Edits to an antibody Fv against a bacterial FeS-binding protein

The surface covered by this antibody was a compact patch on a bacterial FeS-binding protein: one face of a helix, the short loop after it, and the start of a strand. It offered a mixture of aromatic, charged and aliphatic side chains, along with some exposed backbone.

The target sequence: MSNVRIHLTFPDIESRKPVIYEMGKTYNVITNIRRADMTEKTGWMDLEISGSDVDIDKAIDYLKNKKIMVSPIEGDVIE

The starting heavy-chain and light-chain variable domains: VH: QVQLVQSGPEVKKPGTSMKISCKASGFTLTDYSVQWVRQARGQRLEWIGWILALTGNTNYAQKFQERVTITRDMSTSTAYMELSSLRSEDTAVYYCAAESYNIEGLDYWGQGTLVTVSS VL: DIQMTQSPSSLSASVGDRVTITCRASQSISSKLNWYQQKPGRAPKLLIYAASSLQSGVPSRFSGSGSGTDFTLTISSLQPEDFATYYCQQNIGRLITFGQGTKLEIK

Predicted starting complex, target first:
């Protein structure tokens, strides 16, 4: 089991909630929101994802397909 | 009037299948998952599985994986749960319940459907 | 799977009592815990979501607390309509688990 921390930037608040919920229910991963800040100008969160490497990769691909910007935290490799 | 309305009670013989409908009234299922939970008399709540209404993706408890199929029809805002190879220990009240993405809790419940399996 | 263990399995209390029910998860579930009330012959009703958030229409005498593995539902002053069975439910992963229930009976 691996644990990956990523920084997510959302196009808007409404898309943030469905996507994280759907990801956690669709893929065999456990998610934990570490930090989040939603202002009228920005929507971001630091998300921790736990699971097998394959399952984490699938979950991250899901986020990218939803046009969410995924950035690495503390040396984690994200495309 | 937001509610989930389930199909009526069923009496089934062992080895057959049953299928319960769960119709959303007063809302559409787009932003919900529909979950199925059963409860035998005097027993705890037992989770069966869920469907994400928007995508149709499902997940089932291991115990039911080989016998359950959960589906939905978005045009009628109706979810379905079919359980095959019925046996007497499947006798229970079956509930559908909806979880909104915003709350992440089962805030709407159907009235329950009693399924009795007996020879 | 994540097991949920409630304590106690049953208790007797009087109207006006302060009642505390606990729920323990076999591994951390963060704050992804819900509480439900079920009366005989009725579907469960959501009381608390996200460990401590009160669902709309639920009286303020109900409260939830905890995170990680240990969670508590508290009824500050028990009312006649509160005699029911209470269930906790973890909601962190793809697999959903309910506790075994706590039956609250009139003394």
């Amino acid at each position: 089991m691996s644990n990956v921390r990523i920084h997510l930037t959302f196009p808007d608040i409404e898309s943030r909630k469905p996507v994280i919920y759907e990801m956690g229910k669709t893929y065999n991963v456990i998610t934990n929101i570490r930090r989040a800040d939603m202002t009228e100008k920005t929507g971001w969160m630091d998300l921790e994802i736990s699971g097998s490497d394959v399952d984490i990769d699938k979950a991250i691909d899901y986020l990218k397909n939803k046009k969410i910007m995924v950035s690495p935290i503390e040396g984690d490799v994200i495309e | 009037q937001v509610q989930l309305v389930q199909s009526g009670p069923e009496v089934k013989k062992p080895g057959t299948s049953m299928k319960i409908s769960c119709k959303a009234s007063g809302f559409t299922l787009t932003d919900y998952s529909v979950q199925w939970v059963r409860q035998a008399r005097g027993q705890r709540l037992e989770w069966i599985g869920w469907i994400l209404a928007l995508t149709g993706n499902t997940n089932y408890a291991q115990k039911f994986q080989e016998r359950v199929t959960i589906t939905r029809d978005m045009s009628t805002s109706t979810a379905y749960m079919e359980l095959s190879s019925l046996r007497s220990e499947d006798t229970a009240v079956y509930y559908c319940a909806a979880e909104s993405y915003n709350i992440e809790g089962l805030d709407y419940w159907g009235q329950g459907t009693l399924v009795t399996v007996s020879s | 799977d994540i097991q949920m263990t409630q304590s106690p399995s049953s208790l007797s209390a009087s109207v006006g009592d302060r009642v505390t029910i606990t729920c323990r998860a076999s591994q951390s579930i963060s704050s992804k815990l819900n509480w439900y009330q079920q009366k005989p012959g009725r579907a469960p009703k959501l009381l608390i979501y996200a460990a401590s958030s009160l669902q709309s229409g639920v009286p303020s005498r109900f409260s939830g607390s905890g995170s990680g593995t240990d969670f508590t539902l508290t009824i500050s002053s028990l009312q006649p309509e509160d005699f029911a069975t209470y269930y906790c439910q973890q909601n962190i992963g793809r697999l959903i688990t309910f506790g075994q229930g706590t039956k609250l009976e009139i003394k």

Every structure and binding effect here came from computation, not from experiment. Residues were numbered sequentially along each chain, without an antibody numbering scheme. Each mutant was made from the working design, meaning the best design up to that point, and compared with it.

Mutant 1. The light-chain edit S30Q, in CDR-L1, was predicted to strengthen binding. The starting antibody could not be placed reliably on the target, so there were no old contacts to compare. In the mutant, light-chain Gln30 hydrogen-bonded to the backbone of target Thr31 and rested against target Asn32. Glutamine's longer reach probably let its amide find strand backbone that a serine could not. This mutant became the working design.

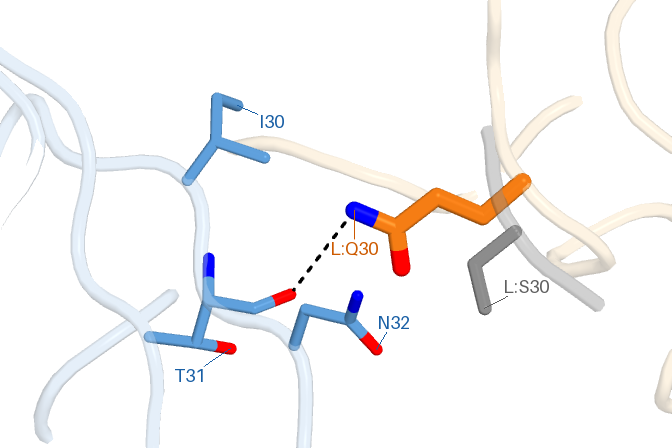
Light-chain S30Q is shown with target Ile30, Thr31 and Asn32, with the old side chain in gray, the new one in orange and the target residues in blue. These views use one predicted model apiece and draw its polar contacts as dashes; the text goes by what most predictions agree on, which may be fewer bonds.

Mutant 2. With heavy-chain Y101K, in CDR-H3, computed binding went down. The tyrosine had lain against target Pro18 and Tyr21 on the helix, whereas the lysine mutant had no dependable placement. A flexible, charged chain was presumably a poor substitute for a flat aromatic face beside those rings. The tyrosine stayed.

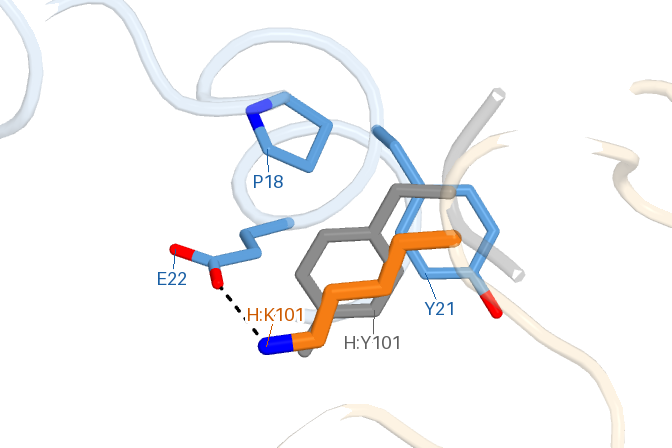
Heavy-chain Y101K is shown with target Pro18, Tyr21 and Glu22.

Mutant 3. Heavy-chain S33G in CDR-H1 and heavy-chain L54Y in CDR-H2, made together, left predicted binding about the same. The serine had hydrogen-bonded to target Tyr21, which the glycine only grazed. At heavy-chain position 54, leucine and tyrosine alike just brushed target Glu22. The serine's bond therefore looked dispensable, although the edits could have offset each other. Neither was kept.

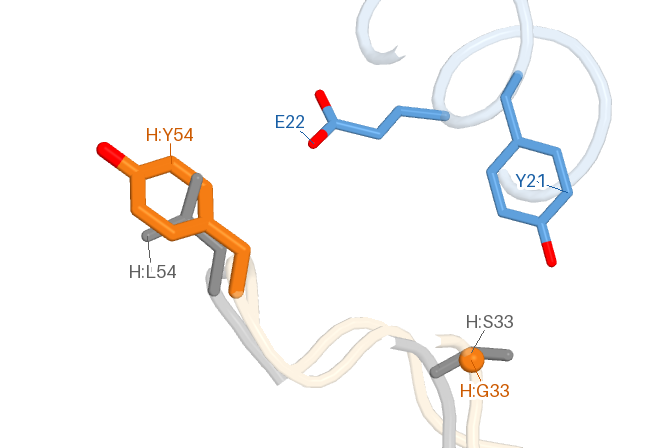
Heavy-chain S33G and L54Y appear beside target Tyr21 and Glu22.

Mutant 4. Heavy-chain E99L, in CDR-H3, was expected to hurt binding badly. The glutamate had both hydrogen-bonded to target Tyr21 and pressed against it; with leucine, no convincing complex emerged. Leucine supplied similar bulk but had no side-chain acceptor for a tyrosine hydroxyl, which suggested that the polar end of the glutamate mattered. The edit was dropped.

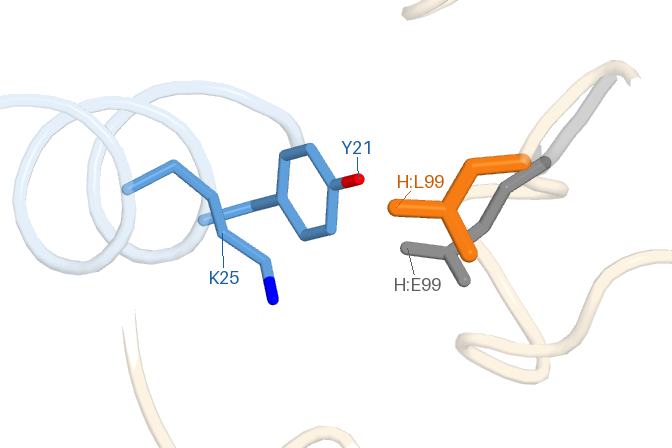
Heavy-chain E99L is laid onto the earlier design's pose, with target Tyr21 and Lys25.

Mutant 5. The heavy-chain edit S33V made little difference to computed binding. The serine's hydrogen bond to target Tyr21 gave way to valine packing against target Tyr21 and Lys25, while heavy-chain Leu52 lost its own contact with that lysine. The gains and losses may simply have balanced, and the working design retained serine.

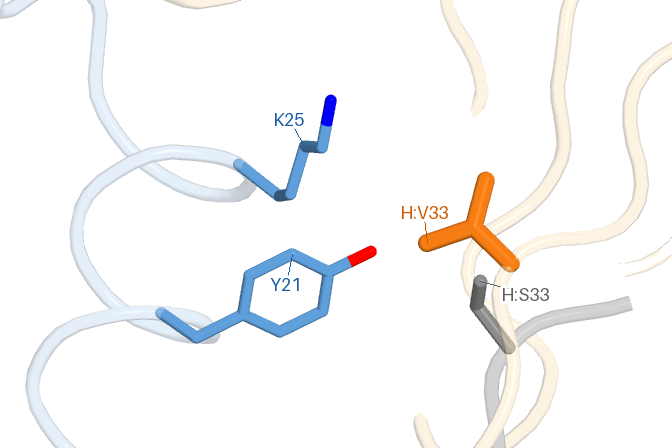
Heavy-chain S33V is drawn with target Tyr21 and Lys25.

Mutant 6. An antibody carrying heavy-chain Y101L was predicted to bind more weakly. The tyrosine's packing against target Pro18 and Tyr21 was replaced by an arrangement too uncertain to read contacts from. Since leucine fell short as lysine had, charge alone seemed unlikely to explain the earlier loss, and the size and shape of the ring probably counted. Tyrosine was again retained.

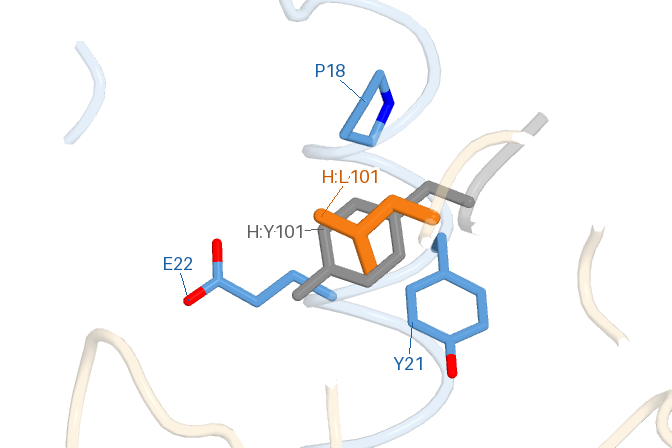
Heavy-chain Y101L appears with target Pro18, Tyr21 and Glu22.

Mutant 7. Heavy-chain L52R, in CDR-H2, was predicted to weaken binding sharply. The leucine had nestled against target Glu22 and Lys25, and the arginine mutant could not be positioned with confidence. Although charged at their tips, those target residues had hydrocarbon stems suited to a leucine. Arginine may have crowded the spot while bringing positive charge close to the lysine. It was not carried forward.

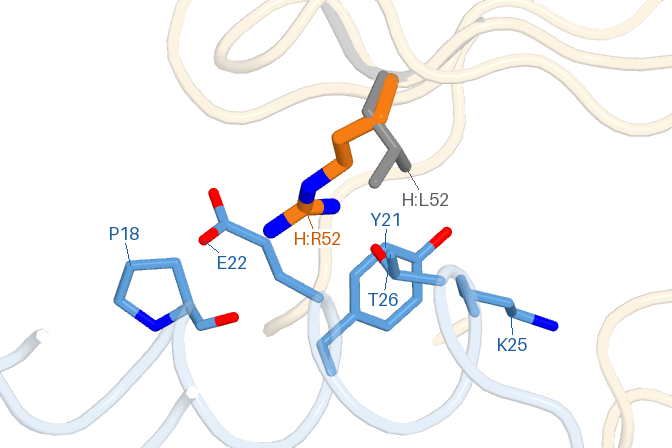
Heavy-chain L52R is overlaid on the earlier design's pose, with target Pro18, Tyr21, Glu22, Lys25 and Thr26.

Mutant 8. The pairing of heavy-chain N57H in CDR-H2 with light-chain I96T in CDR-L3 was expected to help. On the heavy chain, the asparagine's hydrogen bond to target Thr26 became histidine packing against the same residue. On the light chain, the isoleucine had skimmed target Lys25, and the threonine made no lasting contact. Meanwhile, heavy-chain Asn59 gained a hydrogen bond to the backbone of target Lys25. A small resettling of the interface might have explained the gain, but neither edit could be credited alone. Both entered the working design.

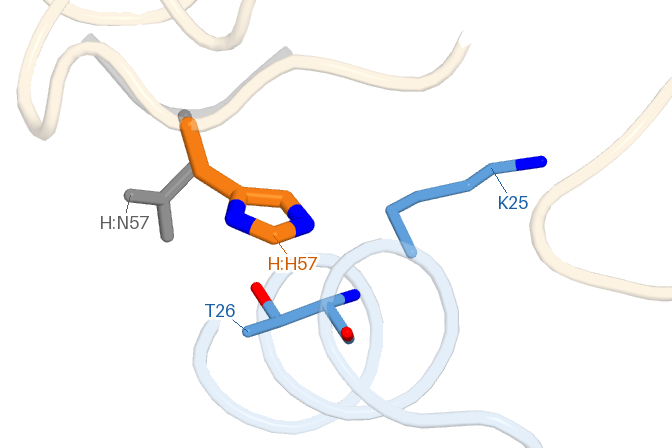
Heavy-chain N57H is shown with target Lys25 and Thr26.

Mutant 9. With heavy-chain E99S, computed binding went down steeply. The glutamate had held target Tyr21 through hydrogen bonding and packing, and the serine mutant had no clear binding mode. Polarity alone was apparently insufficient, perhaps because serine lacked both the reach and the negative charge. Glutamate remained.

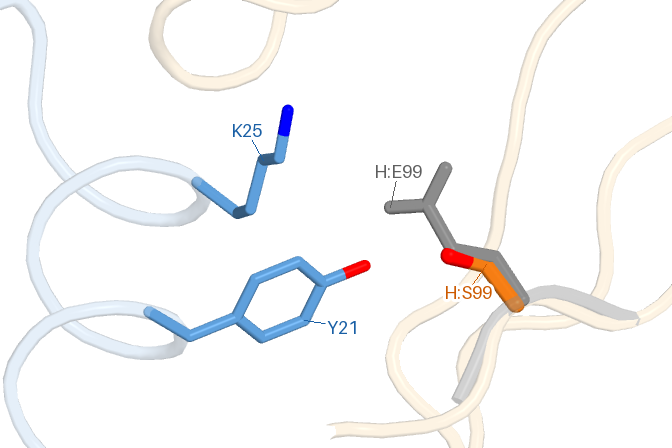
Heavy-chain E99S is laid onto the earlier design's pose, beside target Tyr21 and Lys25.

Mutant 10. Light-chain R94P, in CDR-L3, was predicted to weaken binding. The arginine had stretched along target Lys25 and Asn28, spanning helix and loop, while the proline touched only the lysine. Losing the loop contact was a likely cause, and proline's constraint on the backbone may have added to it. The edit was set aside.

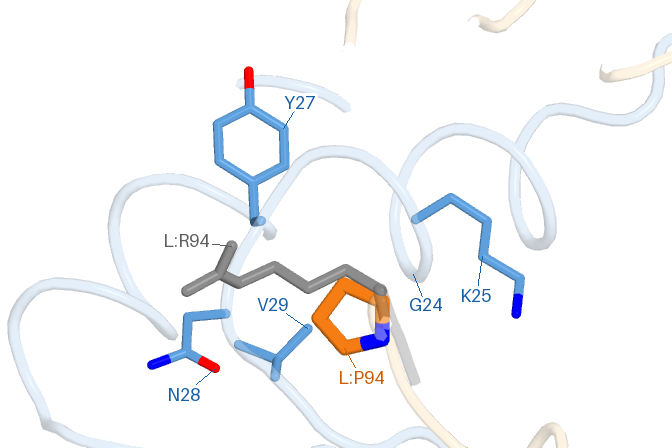
Light-chain R94P is drawn with target Gly24, Lys25, Tyr27, Asn28 and Val29.

Mutant 11. The heavy-chain E99Y mutant was predicted to bind far more weakly. Where glutamate had bonded to target Tyr21 and leaned on it, tyrosine yielded no trustworthy complex. A hydrophobic, a small polar and a large aromatic replacement had now all fared poorly, pointing to a need for a carboxylate at about glutamate's reach. The working design was unchanged.

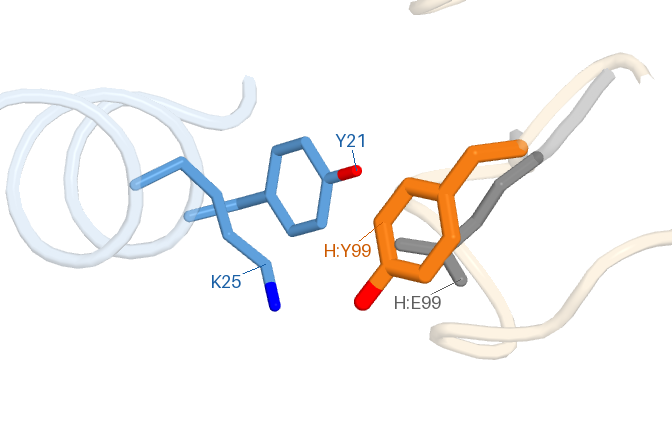
Heavy-chain E99Y is overlaid on the earlier design's pose, with target Tyr21 and Lys25.

Mutant 12. Heavy-chain T55S, in CDR-H2, was expected neither to help nor to hurt. Neither residue made a persistent contact with the target, so removing a methyl group presumably altered little at the interface. Threonine stayed in place.

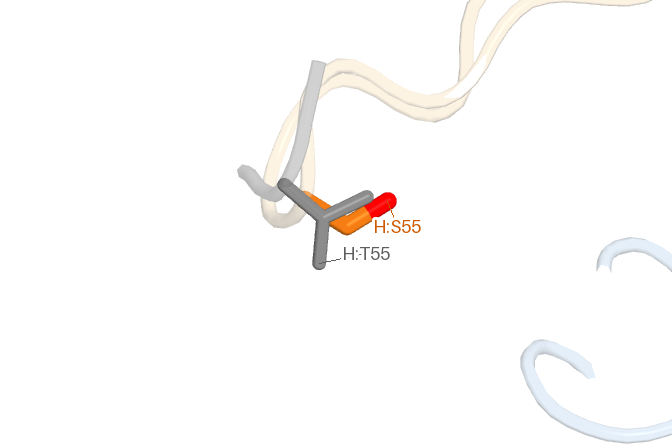
Heavy-chain T55S is shown with no target residue near enough to draw.

Mutant 13. Heavy-chain Y101L, now made in the design carrying heavy-chain His57 and light-chain Thr96, was again predicted to weaken binding. This time the contacts could be read. The tyrosine had touched target Pro18, Tyr21 and Glu22, and the leucine kept the first two but missed the glutamate. The backbone of heavy-chain Asn102 gained a hydrogen bond to target Lys17, which apparently did not compensate. The broader aromatic side chain seemed to cover the helix better, and it was kept.

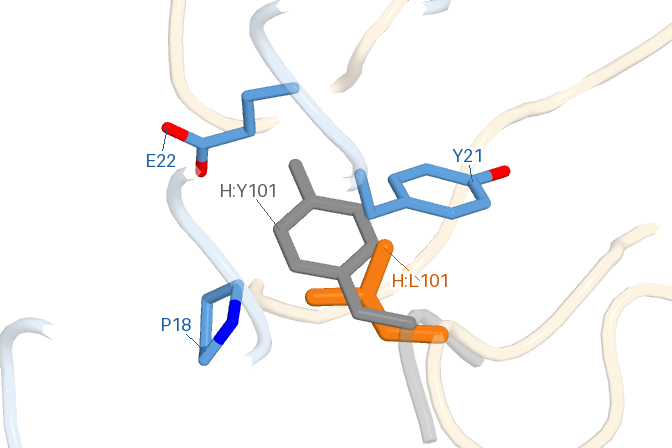
Heavy-chain Y101L is drawn beside target Pro18, Tyr21 and Glu22.

Mutant 14. With heavy-chain W50G, in CDR-H2, the antibody was predicted to bind much more tightly. The tryptophan had sat against target Lys25, and the glycine had no stable contact of its own. The gains appeared elsewhere: heavy-chain His57 formed a hydrogen bond to the backbone of target Lys25, and light-chain Arg94 reached target Tyr27. The bulky indole had plausibly been holding its neighbors away from the helix end and loop, even while touching the target itself. This mutant became the working design.

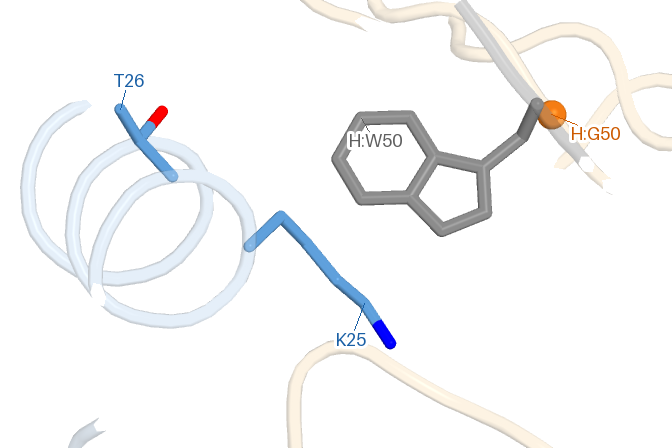
Heavy-chain W50G appears with target Lys25 and Thr26.

Mutant 15. Heavy-chain L52G and L54H, both in CDR-H2, were together expected to hurt binding severely. Heavy-chain Leu52 had been lodged against target Tyr21, Glu22 and Lys25, while heavy-chain Leu54 only grazed target Glu22. The double mutant had no reliable placement. Loss of the more extensive packing at position 52 was the likelier cause, in keeping with the arginine result there, but these edits were not separated. Both were discarded.

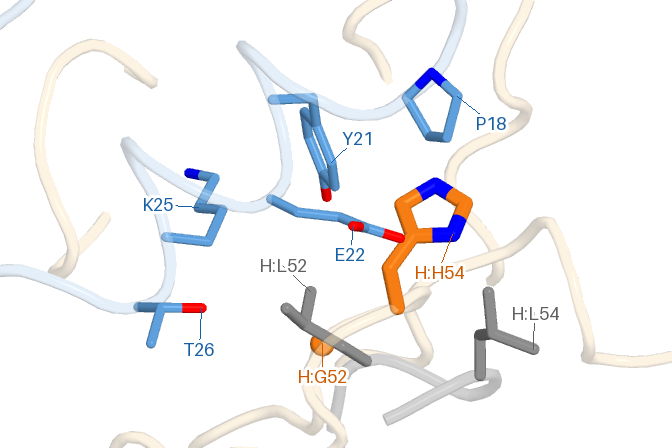
Heavy-chain L52G and L54H are laid onto the earlier design's pose, with target Pro18, Tyr21, Glu22, Lys25 and Thr26.

The best design overall was mutant 14, which carried light-chain S30Q and I96T with heavy-chain W50G and N57H. It was predicted to bind far more tightly than the starting antibody, although its interface was modelled with only moderate confidence.

The final sequences: VH: QVQLVQSGPEVKKPGTSMKISCKASGFTLTDYSVQWVRQARGQRLEWIGGILALTGHTNYAQKFQERVTITRDMSTSTAYMELSSLRSEDTAVYYCAAESYNIEGLDYWGQGTLVTVSS VL: DIQMTQSPSSLSASVGDRVTITCRASQSIQSKLNWYQQKPGRAPKLLIYAASSLQSGVPSRFSGSGSGTDFTLTISSLQPEDFATYYCQQNIGRLTTFGQGTKLEIK

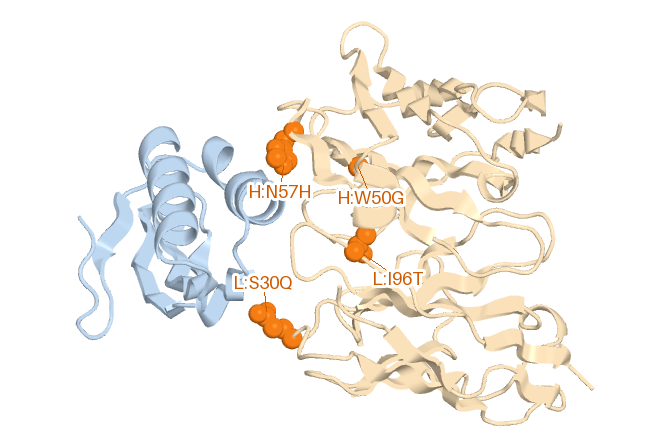
The whole final complex is shown with the target in pale blue, the antibody in pale orange and the side chains that differ from the start as orange spheres.

So what did this target want from a binder? The predictions favored an interface built around target Tyr21 and Lys25. At the tyrosine, they favored a carboxylate from heavy-chain Glu99 and a broad aromatic ring from heavy-chain Tyr101, which also covered target Pro18. Heavy-chain Glu104 and Ser33 added contacts there, though the serine could give way to valine with little predicted change. Heavy-chain Leu52 supplied a medium-sized hydrophobic side chain against target Tyr21, Glu22 and Lys25.

Around target Lys25, the predictions favored room and hydrogen-bond partners. Glycine at heavy-chain position 50 appeared to provide the room. Heavy-chain His57 and Asn59 bonded to the lysine's backbone, and light-chain Asn91 and the backbone of light-chain Gly93 also bonded to that residue. Along the loop and strand, long side chains were preferred: light-chain Arg94 reached target Tyr27 and Asn28, and light-chain Gln30 reached the backbone of target Thr31. Light-chain Ile92 rested on target Ile30, though no edit tested its contribution.

The predictions argued against replacing heavy-chain Glu99 with a neutral residue, giving up the ring of heavy-chain Tyr101, or putting proline at light-chain position 94. They also disfavored a long positive side chain at heavy-chain position 52, and probably an empty space there. Finally, they disfavored tryptophan at heavy-chain position 50, where a large side chain touched the target and yet computed binding was much better without it.